# Side chains at the interface of a minibinder and protoporphyrinogen IX dehydrogenase

The target is protoporphyrinogen IX dehydrogenase [quinone] from Pseudomonadota: MNNILILYSTTDGHTIKISQRIQLVLEKVGHEVKVLPIASADVNELHASDKIIIGASIRYGKHQKEVVDFVSEYKSLLEEKPSVFFSVSVVARKPNRNTPETNPYVKKFLSGISWKPDAIGIFAGKIDYPKYGVLDRTIIRLIMYMTKGPTDPNAVVEFTDWDKVESFGQMVGEM

The starting binder has 64 residues: SLRAIISRLRAILQYFKENGFDDDDDDFNFDEDDGDFPDDPGSFPVVDFIDPDDYKKLLKILQQ

Here is the predicted structure of the unmutated complex.
């Protein structure tokens, strides 16, 4: 039984949904879990935690500056405890892009920080066509057509492998 | 329009090049000193979803 802190940074709320699924997996086995936006975290929450999970969605081809700044500021504390990272992106739906070595955005993130996560999760996100502007929607639809993906301009499509998410949560609980 | 799509794809690929994702010398660099990319990349939400190689393929197709 541990106190586990999950900190998230999200664009469309999907990272929250993933964080909450991890929370449920960990609480089912008796851990005490707190889920907060990373912008709301204070150092007292970090000190009170036995394990730390940081989850971030990709925004504009990169993970948000708030995540980079946080892990830079609290590197020592994060490395004193079991601490892990997960990334959420649509590109992670591809089998050849779903590892830290093959996901171009995660590679870029890791190269720009000094924190060494004890484990890294790579999760696929969703496409929400109604939320995009006409130009961006058209480009996404053309690329999806080329790669045999969903093209219905009214669709919301989740690519997330929830078994993978739950397995990641179970692994953190056993660390 | 087609011109707007091509212009957007070029901007996205230049953004990837400047942020270290792909360094291909034979790339789309039509104007090296554009300086028009926003400091806030909020104008490129499509970048979040698609592998840089897919943008290159699409641009090649559209320029034929």
């Amino acid at each position: 039984m541990n106190n586990i802190l999950i900190l998230y940074s999200t664009t469309d709320g999907h990272t929250i949904k993933i964080s909450q699924r991890i929370q449920l997996v960990l609480e089912k086995v008796g851990h005490e879990v707190k889920v907060l936006p990373i912008a709301s975290a204070d150092v007292n929450e970090l000190h009170a935690s036995d394990k730390i999970i940081i989850g971030a969605s990709i925004r504009y081809g990169k993970h948000q500056k708030e995540v980079v700044d946080f892990v830079s500021e609290y590197k020592s504390l994060l490395e004193e405890k079991p601490s892990v990272f997960f990334s959420v992106s649509v590109v992670a739906r591809k089998p050849n892009r779903n590892t830290p070595e093959t996901n171009p955005y995660v590679k870029k993130f890791l190269s720009g920080i000094s924190w060494k996560p004890d484990a890294i999760g790579i999760f696929a996100g969703k496409i929400d066509y109604p939320k995009y502007g006409v130009l961006d929607r058209t480009i996404i639809r053309l690329i999806m057509y080329m790669t045999k993906g969903p093209t219905d301009p009214n669709a919301v499509v989740e690519f997330t492998d929830w078994d993978k998410v739950e397995s990641f949560g179970q692994m953190v609980g056993e660390m | 329009s087609l011109r707007a799509i091509i212009s957007r794809l070029r901007a996205i690929l230049q953004y990837f090049k400047e942020n270290g994702f792909d360094d291909d010398d034979d790339d789309f660099n039509f104007d090296e000193d554009d300086g028009d990319f926003p400091d806030d990349p909020g104008s490129f939400p499509v970048v979040d979803f698609i592998d840089p190689d897919d943008y290159k393929k699409l641009l090649k197709i559209l320029q034929q």

The target site includes a largely hydrophobic helical stretch from L135 to T147, a loop carrying Y60 and G61, and the basic residues K94, R97 and K108. Every structure and binding effect described here is computed rather than measured. Each design modifies the current lead, initially the starting binder.

## 1. I5L/D51F

I5, in the binder's first helix, rests on target L135. D51, in a loop, touches target V91 and forms salt bridges with K94 and R97. Modelled with the target, I5L/D51F appears to be a much weaker binder.

No reliable pose emerges. Removing an acid from a basic patch is a plausible cause, though I5L may contribute.

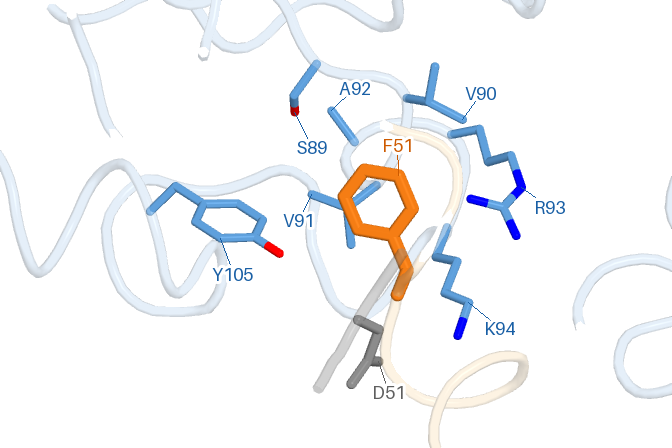
D51F overlaid on the lead's pose near target V91 and K94, with the old side chain gray, the new one orange and target residues blue. Only one of the repeated predictions is pictured each time, with dashes for its possible hydrogen bonds; a bond that most other predictions lack is treated as absent in the text.

## 2. Y15F/I50Y

Y15, in helix 1, lies against target Y60 and hydrogen-bonds to its backbone. Loop residue I50 contacts target I143, and its backbone bonds to Y105. With both substitutions, predicted binding falls sharply.

The model cannot place this binder confidently. The missing hydroxyl at 15, the added bulk at 50, or both could be responsible.

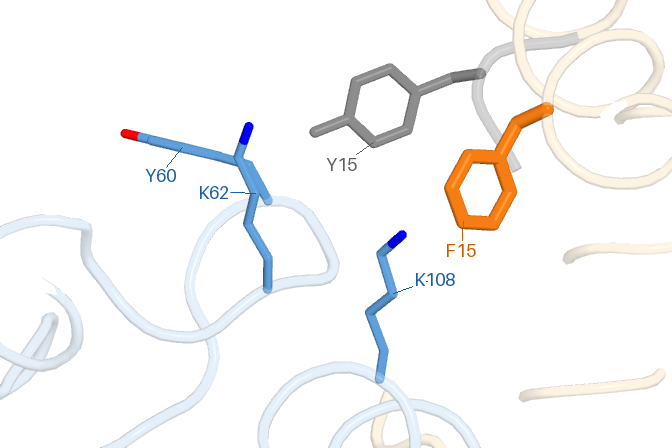
Y15F overlaid on the lead's pose beside target Y60, K62 and K108.

## 3. R8L/N19S

In helix 1, R8 lies across target L135 and I139 and pairs with D136, while N19's backbone bonds to target K108. R8L/N19S is predicted to destabilize the complex.

The pose is again uncertain. Leucine cannot form the salt bridge, which may explain the loss, but N19S remains a possible contributor.

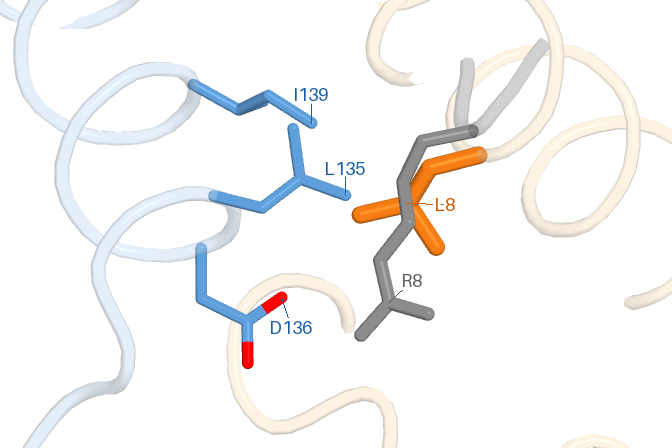
R8L with target L135, D136 and I139.

## 4. L58E

Binder L58, in helix 3, nestles against target L142, I143 and M146. In this binder, L58E reduces computed binding.

No dependable pose results. A carboxylate is costly to bury, so this hydrophobic patch probably needs a nonpolar partner.

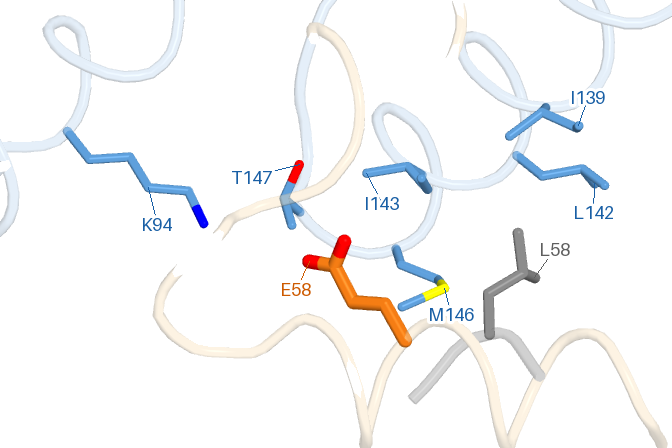
L58E overlaid on the lead's pose near target L142, I143 and M146.

## 5. D54F/K57M

In helix 3, D54 pairs with target K94 and touches I143, while K57 only grazes target M146. The modelled D54F/K57M variant seems a far weaker binder.

Its position on the target is unresolved. As in design 1, an acidic partner of K94 is removed, suggesting that charge matters here, though neither design isolates it.

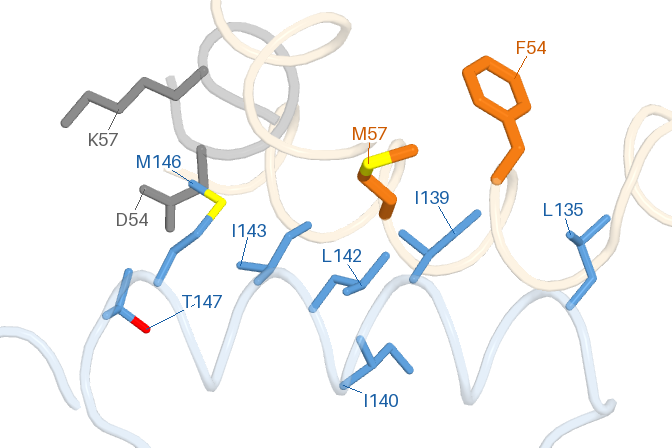
D54F/K57M overlaid on the lead's pose near target I143, M146 and T147.

## 6. R8K

R8 both covers target L135 and I139 and pairs with D136. If it becomes lysine, binding is expected to stay about flat.

K8 keeps these contacts, although binder F16 loses touch with target Y105. A long, positively charged side chain apparently suffices. The lead retains R8.

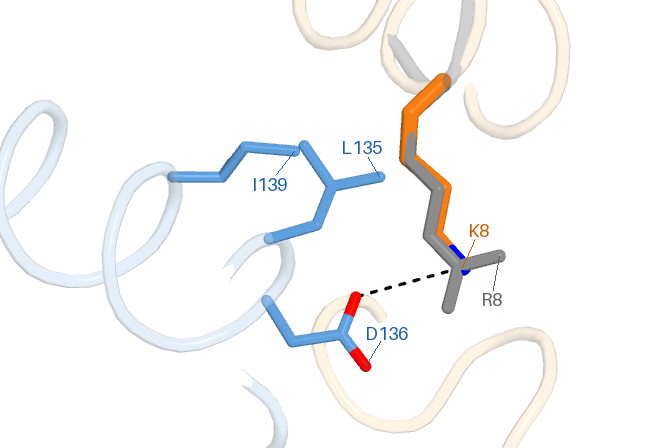
R8K beside target L135, D136 and I139.

## 7. V46T/D48N

In helix 2, V46 contacts target D136 and I140. D48 sits against target I58, R59 and Y60, hydrogen-bonding to the backbone of Y60 and G61. V46T/D48N leaves the predicted stability of the complex about unchanged.

T46 has no persistent contact, N48 merely brushes target I58 and Y105, and binder V47 and F49 also lose contacts. These losses do not explain the neutral result. The pair is not adopted.

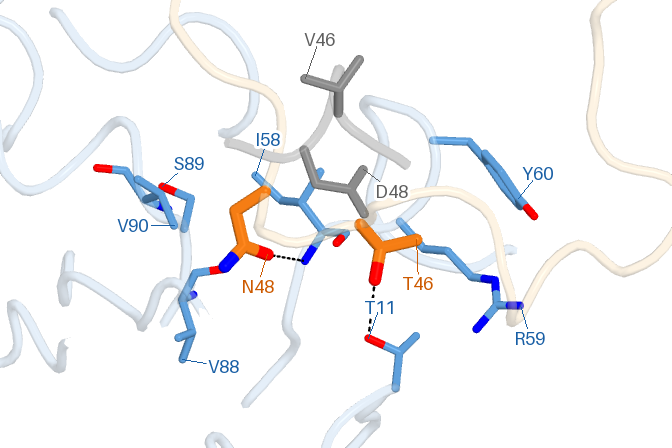
D48N/V46T with target I58, R59 and Y60.

## 8. P41E

P41, in a binder loop, leans on target Y60. P41E makes little difference to computed binding.

E41 makes no lasting target contact, so the proline's contact looks dispensable. The lead stays as it is.

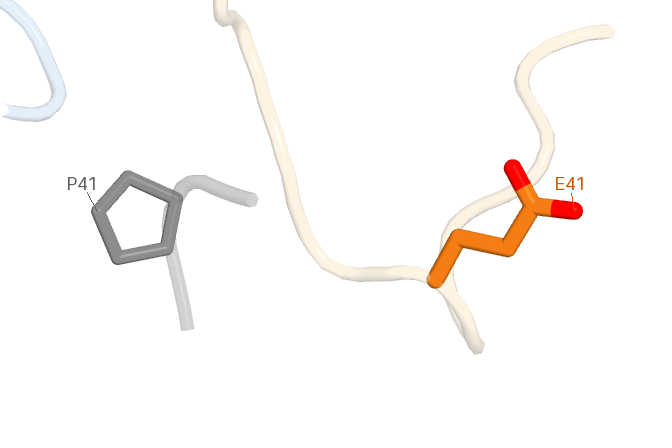
P41E with the old binder overlaid on the new pose and no target residue near enough to draw.

## 9. G20S/F21L

In the loop after helix 1, G20 skims target K108, and F21 fits among target G61, P104, Y105 and K108. In the model, G20S/F21L appears to bind more weakly.

S20 still skims K108, but L21 reaches only Y105 and K108, and binder F16 loses Y105. Leucine may underfill the space, or losing glycine may strain the loop.

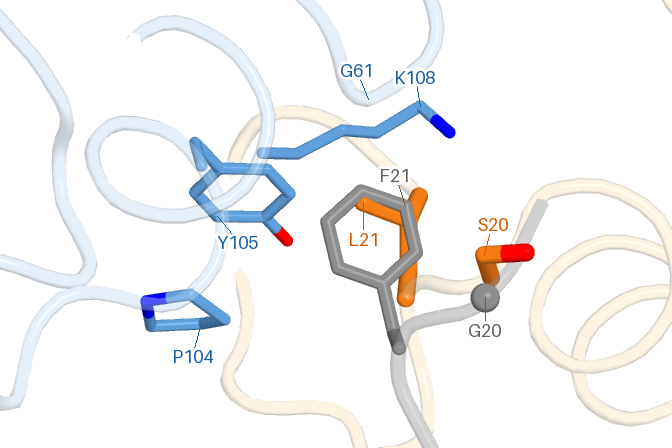
F21L/G20S with target G61, P104, Y105 and K108.

## 10. N19Q/V46A

N19 bonds to target K108 through its backbone, and V46 touches target D136 and I140. With N19Q/V46A, predicted binding goes up, and this design becomes the current lead.

Q19 keeps the backbone bond, while A46 touches only I140. Binder D48 gains a backbone bond to target Y105, and F49 loses contact with I140. A smaller residue at 46 may let helix 2 settle differently, but neither substitution can take sole credit.

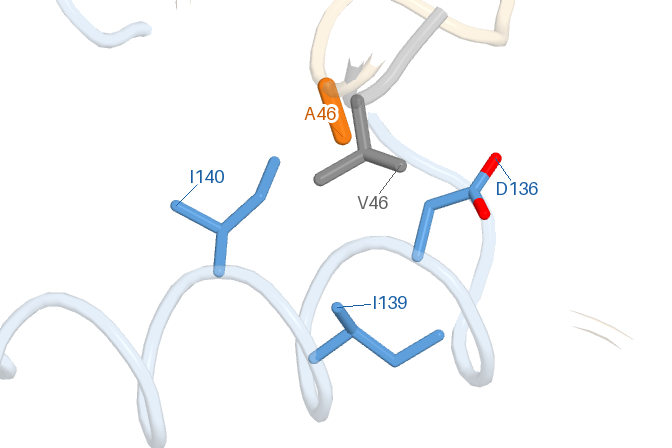
V46A beside target D136, I139 and I140.

## 11. R8Y

In the new lead, R8 still contacts target L135 and I139 and pairs with D136. R8Y destabilizes the modelled complex.

Y8 touches the same residues but trades the salt bridge for a hydrogen bond. Elsewhere, some packing is gained, while binder F49 and D51 lose interactions with target V91. Since lysine is tolerated, positive charge probably matters at position 8.

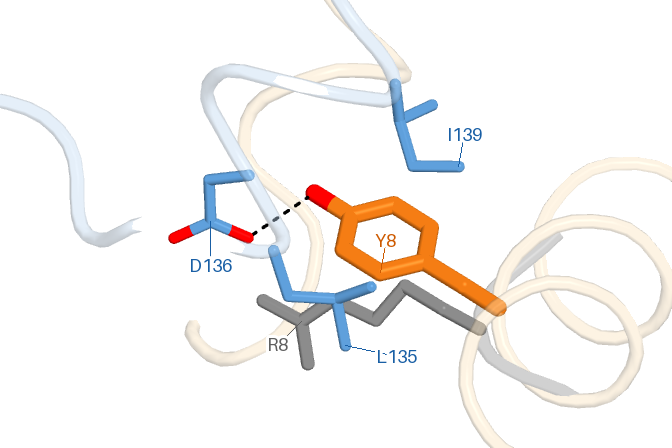
R8Y against target L135, D136 and I139.

## 12. I5F

In the current lead, I5 touches target L135 and T138. I5F greatly boosts predicted binding and is carried forward.

F5 lies on target T138 and I139, and binder P45 and A46 gain contacts around target D136, although D48 and F49 lose backbone bonds. The larger ring likely covers the hydrophobic helix face better.

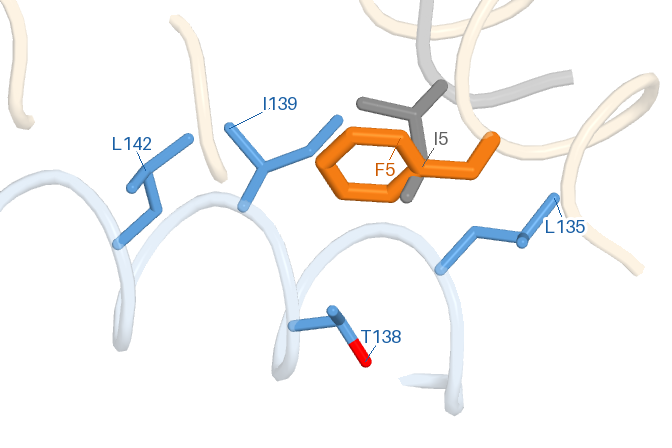
I5F among target L135, T138, I139 and L142.

## 13. R8Y/P45D

R8 pairs with target D136 and covers L135 and I139. P45, in helix 2, rests on target Y132 and D136. The R8Y/P45D variant is computed to be a much weaker binder.

Y8 again hydrogen-bonds to D136. D45 keeps the proline's contacts and adds a backbone bond to D136, but brings a like charge close to it. Removing a positive charge while adding a negative one may leave this spot repulsive.

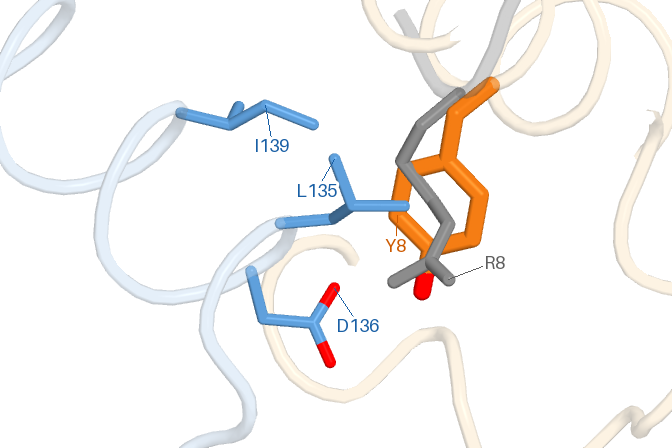
R8Y with neighbouring target residues L135, D136 and I139.

## 14. P52Y

P52, at the start of helix 3, lies against target R97. If it becomes tyrosine, predicted binding drops steeply.

Y52 finds no stable partner, and binder A4 and A46 lose contacts with target L135 and D136 respectively, despite gains elsewhere. Proline's rigidity may help position the flanking D51 and D53 toward the target's basic patch.

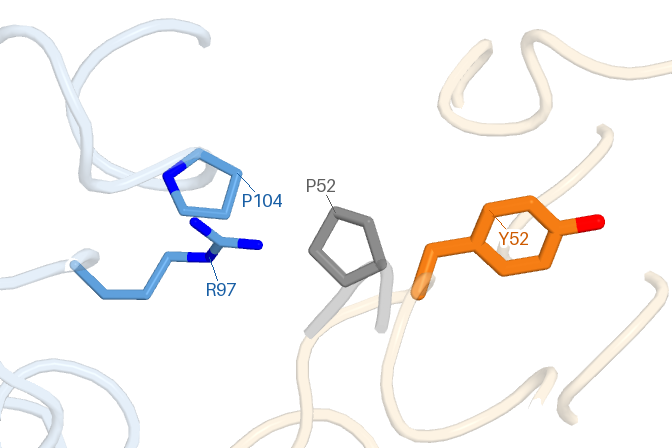
P52Y near target R97 and P104.

## 15. P45D

P45 contacts target Y132 and D136, and here it changes alone. P45D leaves the complex about as stable in the prediction and is not kept.

D45 still approaches D136 but also forms a salt bridge with target R59, which may offset the repulsion. The loss in design 13 therefore probably comes from R8Y or from the combination.

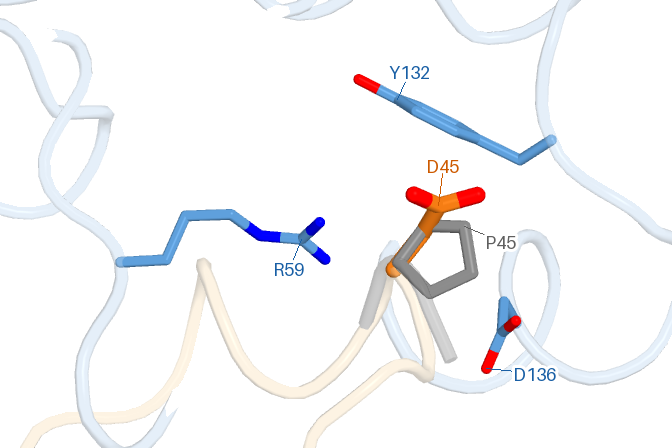
P45D among target R59, Y132 and D136.

## 16. F5I/Y15F

F5 covers target T138 and I139, while Y15 touches target Y60 and bonds to its backbone. F5I/Y15F strongly reduces computed binding.

I5 returns to L135 and T138, and F15 still touches Y60 but lacks the hydrogen bond. Reversing the favourable I5F could account for the drop, so the hydroxyl's own value remains unsettled.

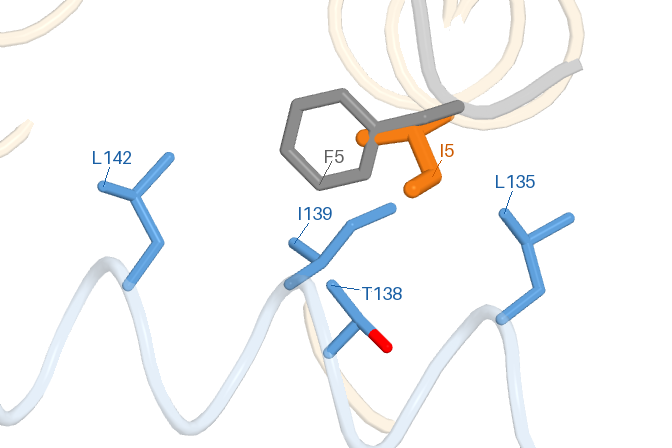
F5I beside target L135, T138, I139 and L142.

## What the target wants from a binder

The best design is design 12, which carries I5F/N19Q/V46A: SLRAFISRLRAILQYFKEQGFDDDDDDFNFDEDDGDFPDDPGSFPAVDFIDPDDYKKLLKILQQ

It is predicted to bind far better than the starting binder, with a confidently modelled interface.

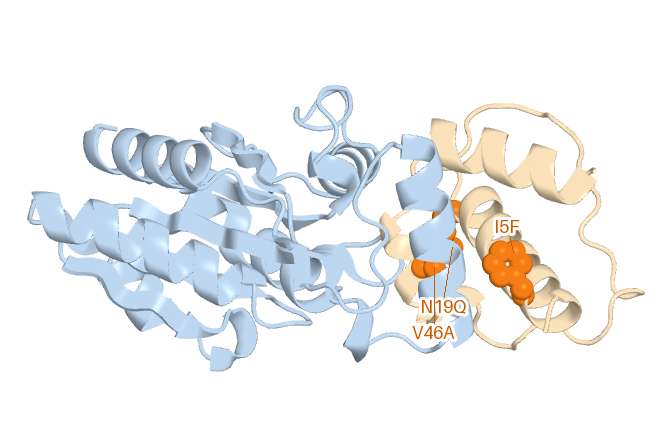
The whole final complex, with the target pale blue, the binder pale orange and side chains differing from the start as orange spheres.

Along the target's hydrophobic helix, the predictions favor phenylalanine at binder position 5, leucine at 58, and arginine or lysine at 8 to pair with target D136. They also favor proline at 52, and Q19 with A46 as a pair. Binder L9 and F49 supply further nonpolar packing but are never varied.

Evidence from paired substitutions, which is less certain, supports keeping binder D51 and D54 opposite the target's K94/R97 patch, along with Y15, G20, F21 and I50. Positions 41 and 45 tolerate the acids tried, and 48 accepts asparagine alongside V46T.

The predictions argue against an acid at 58, an uncharged residue at 8, tyrosine at 52, and probably aromatic replacements for the acids facing target K94.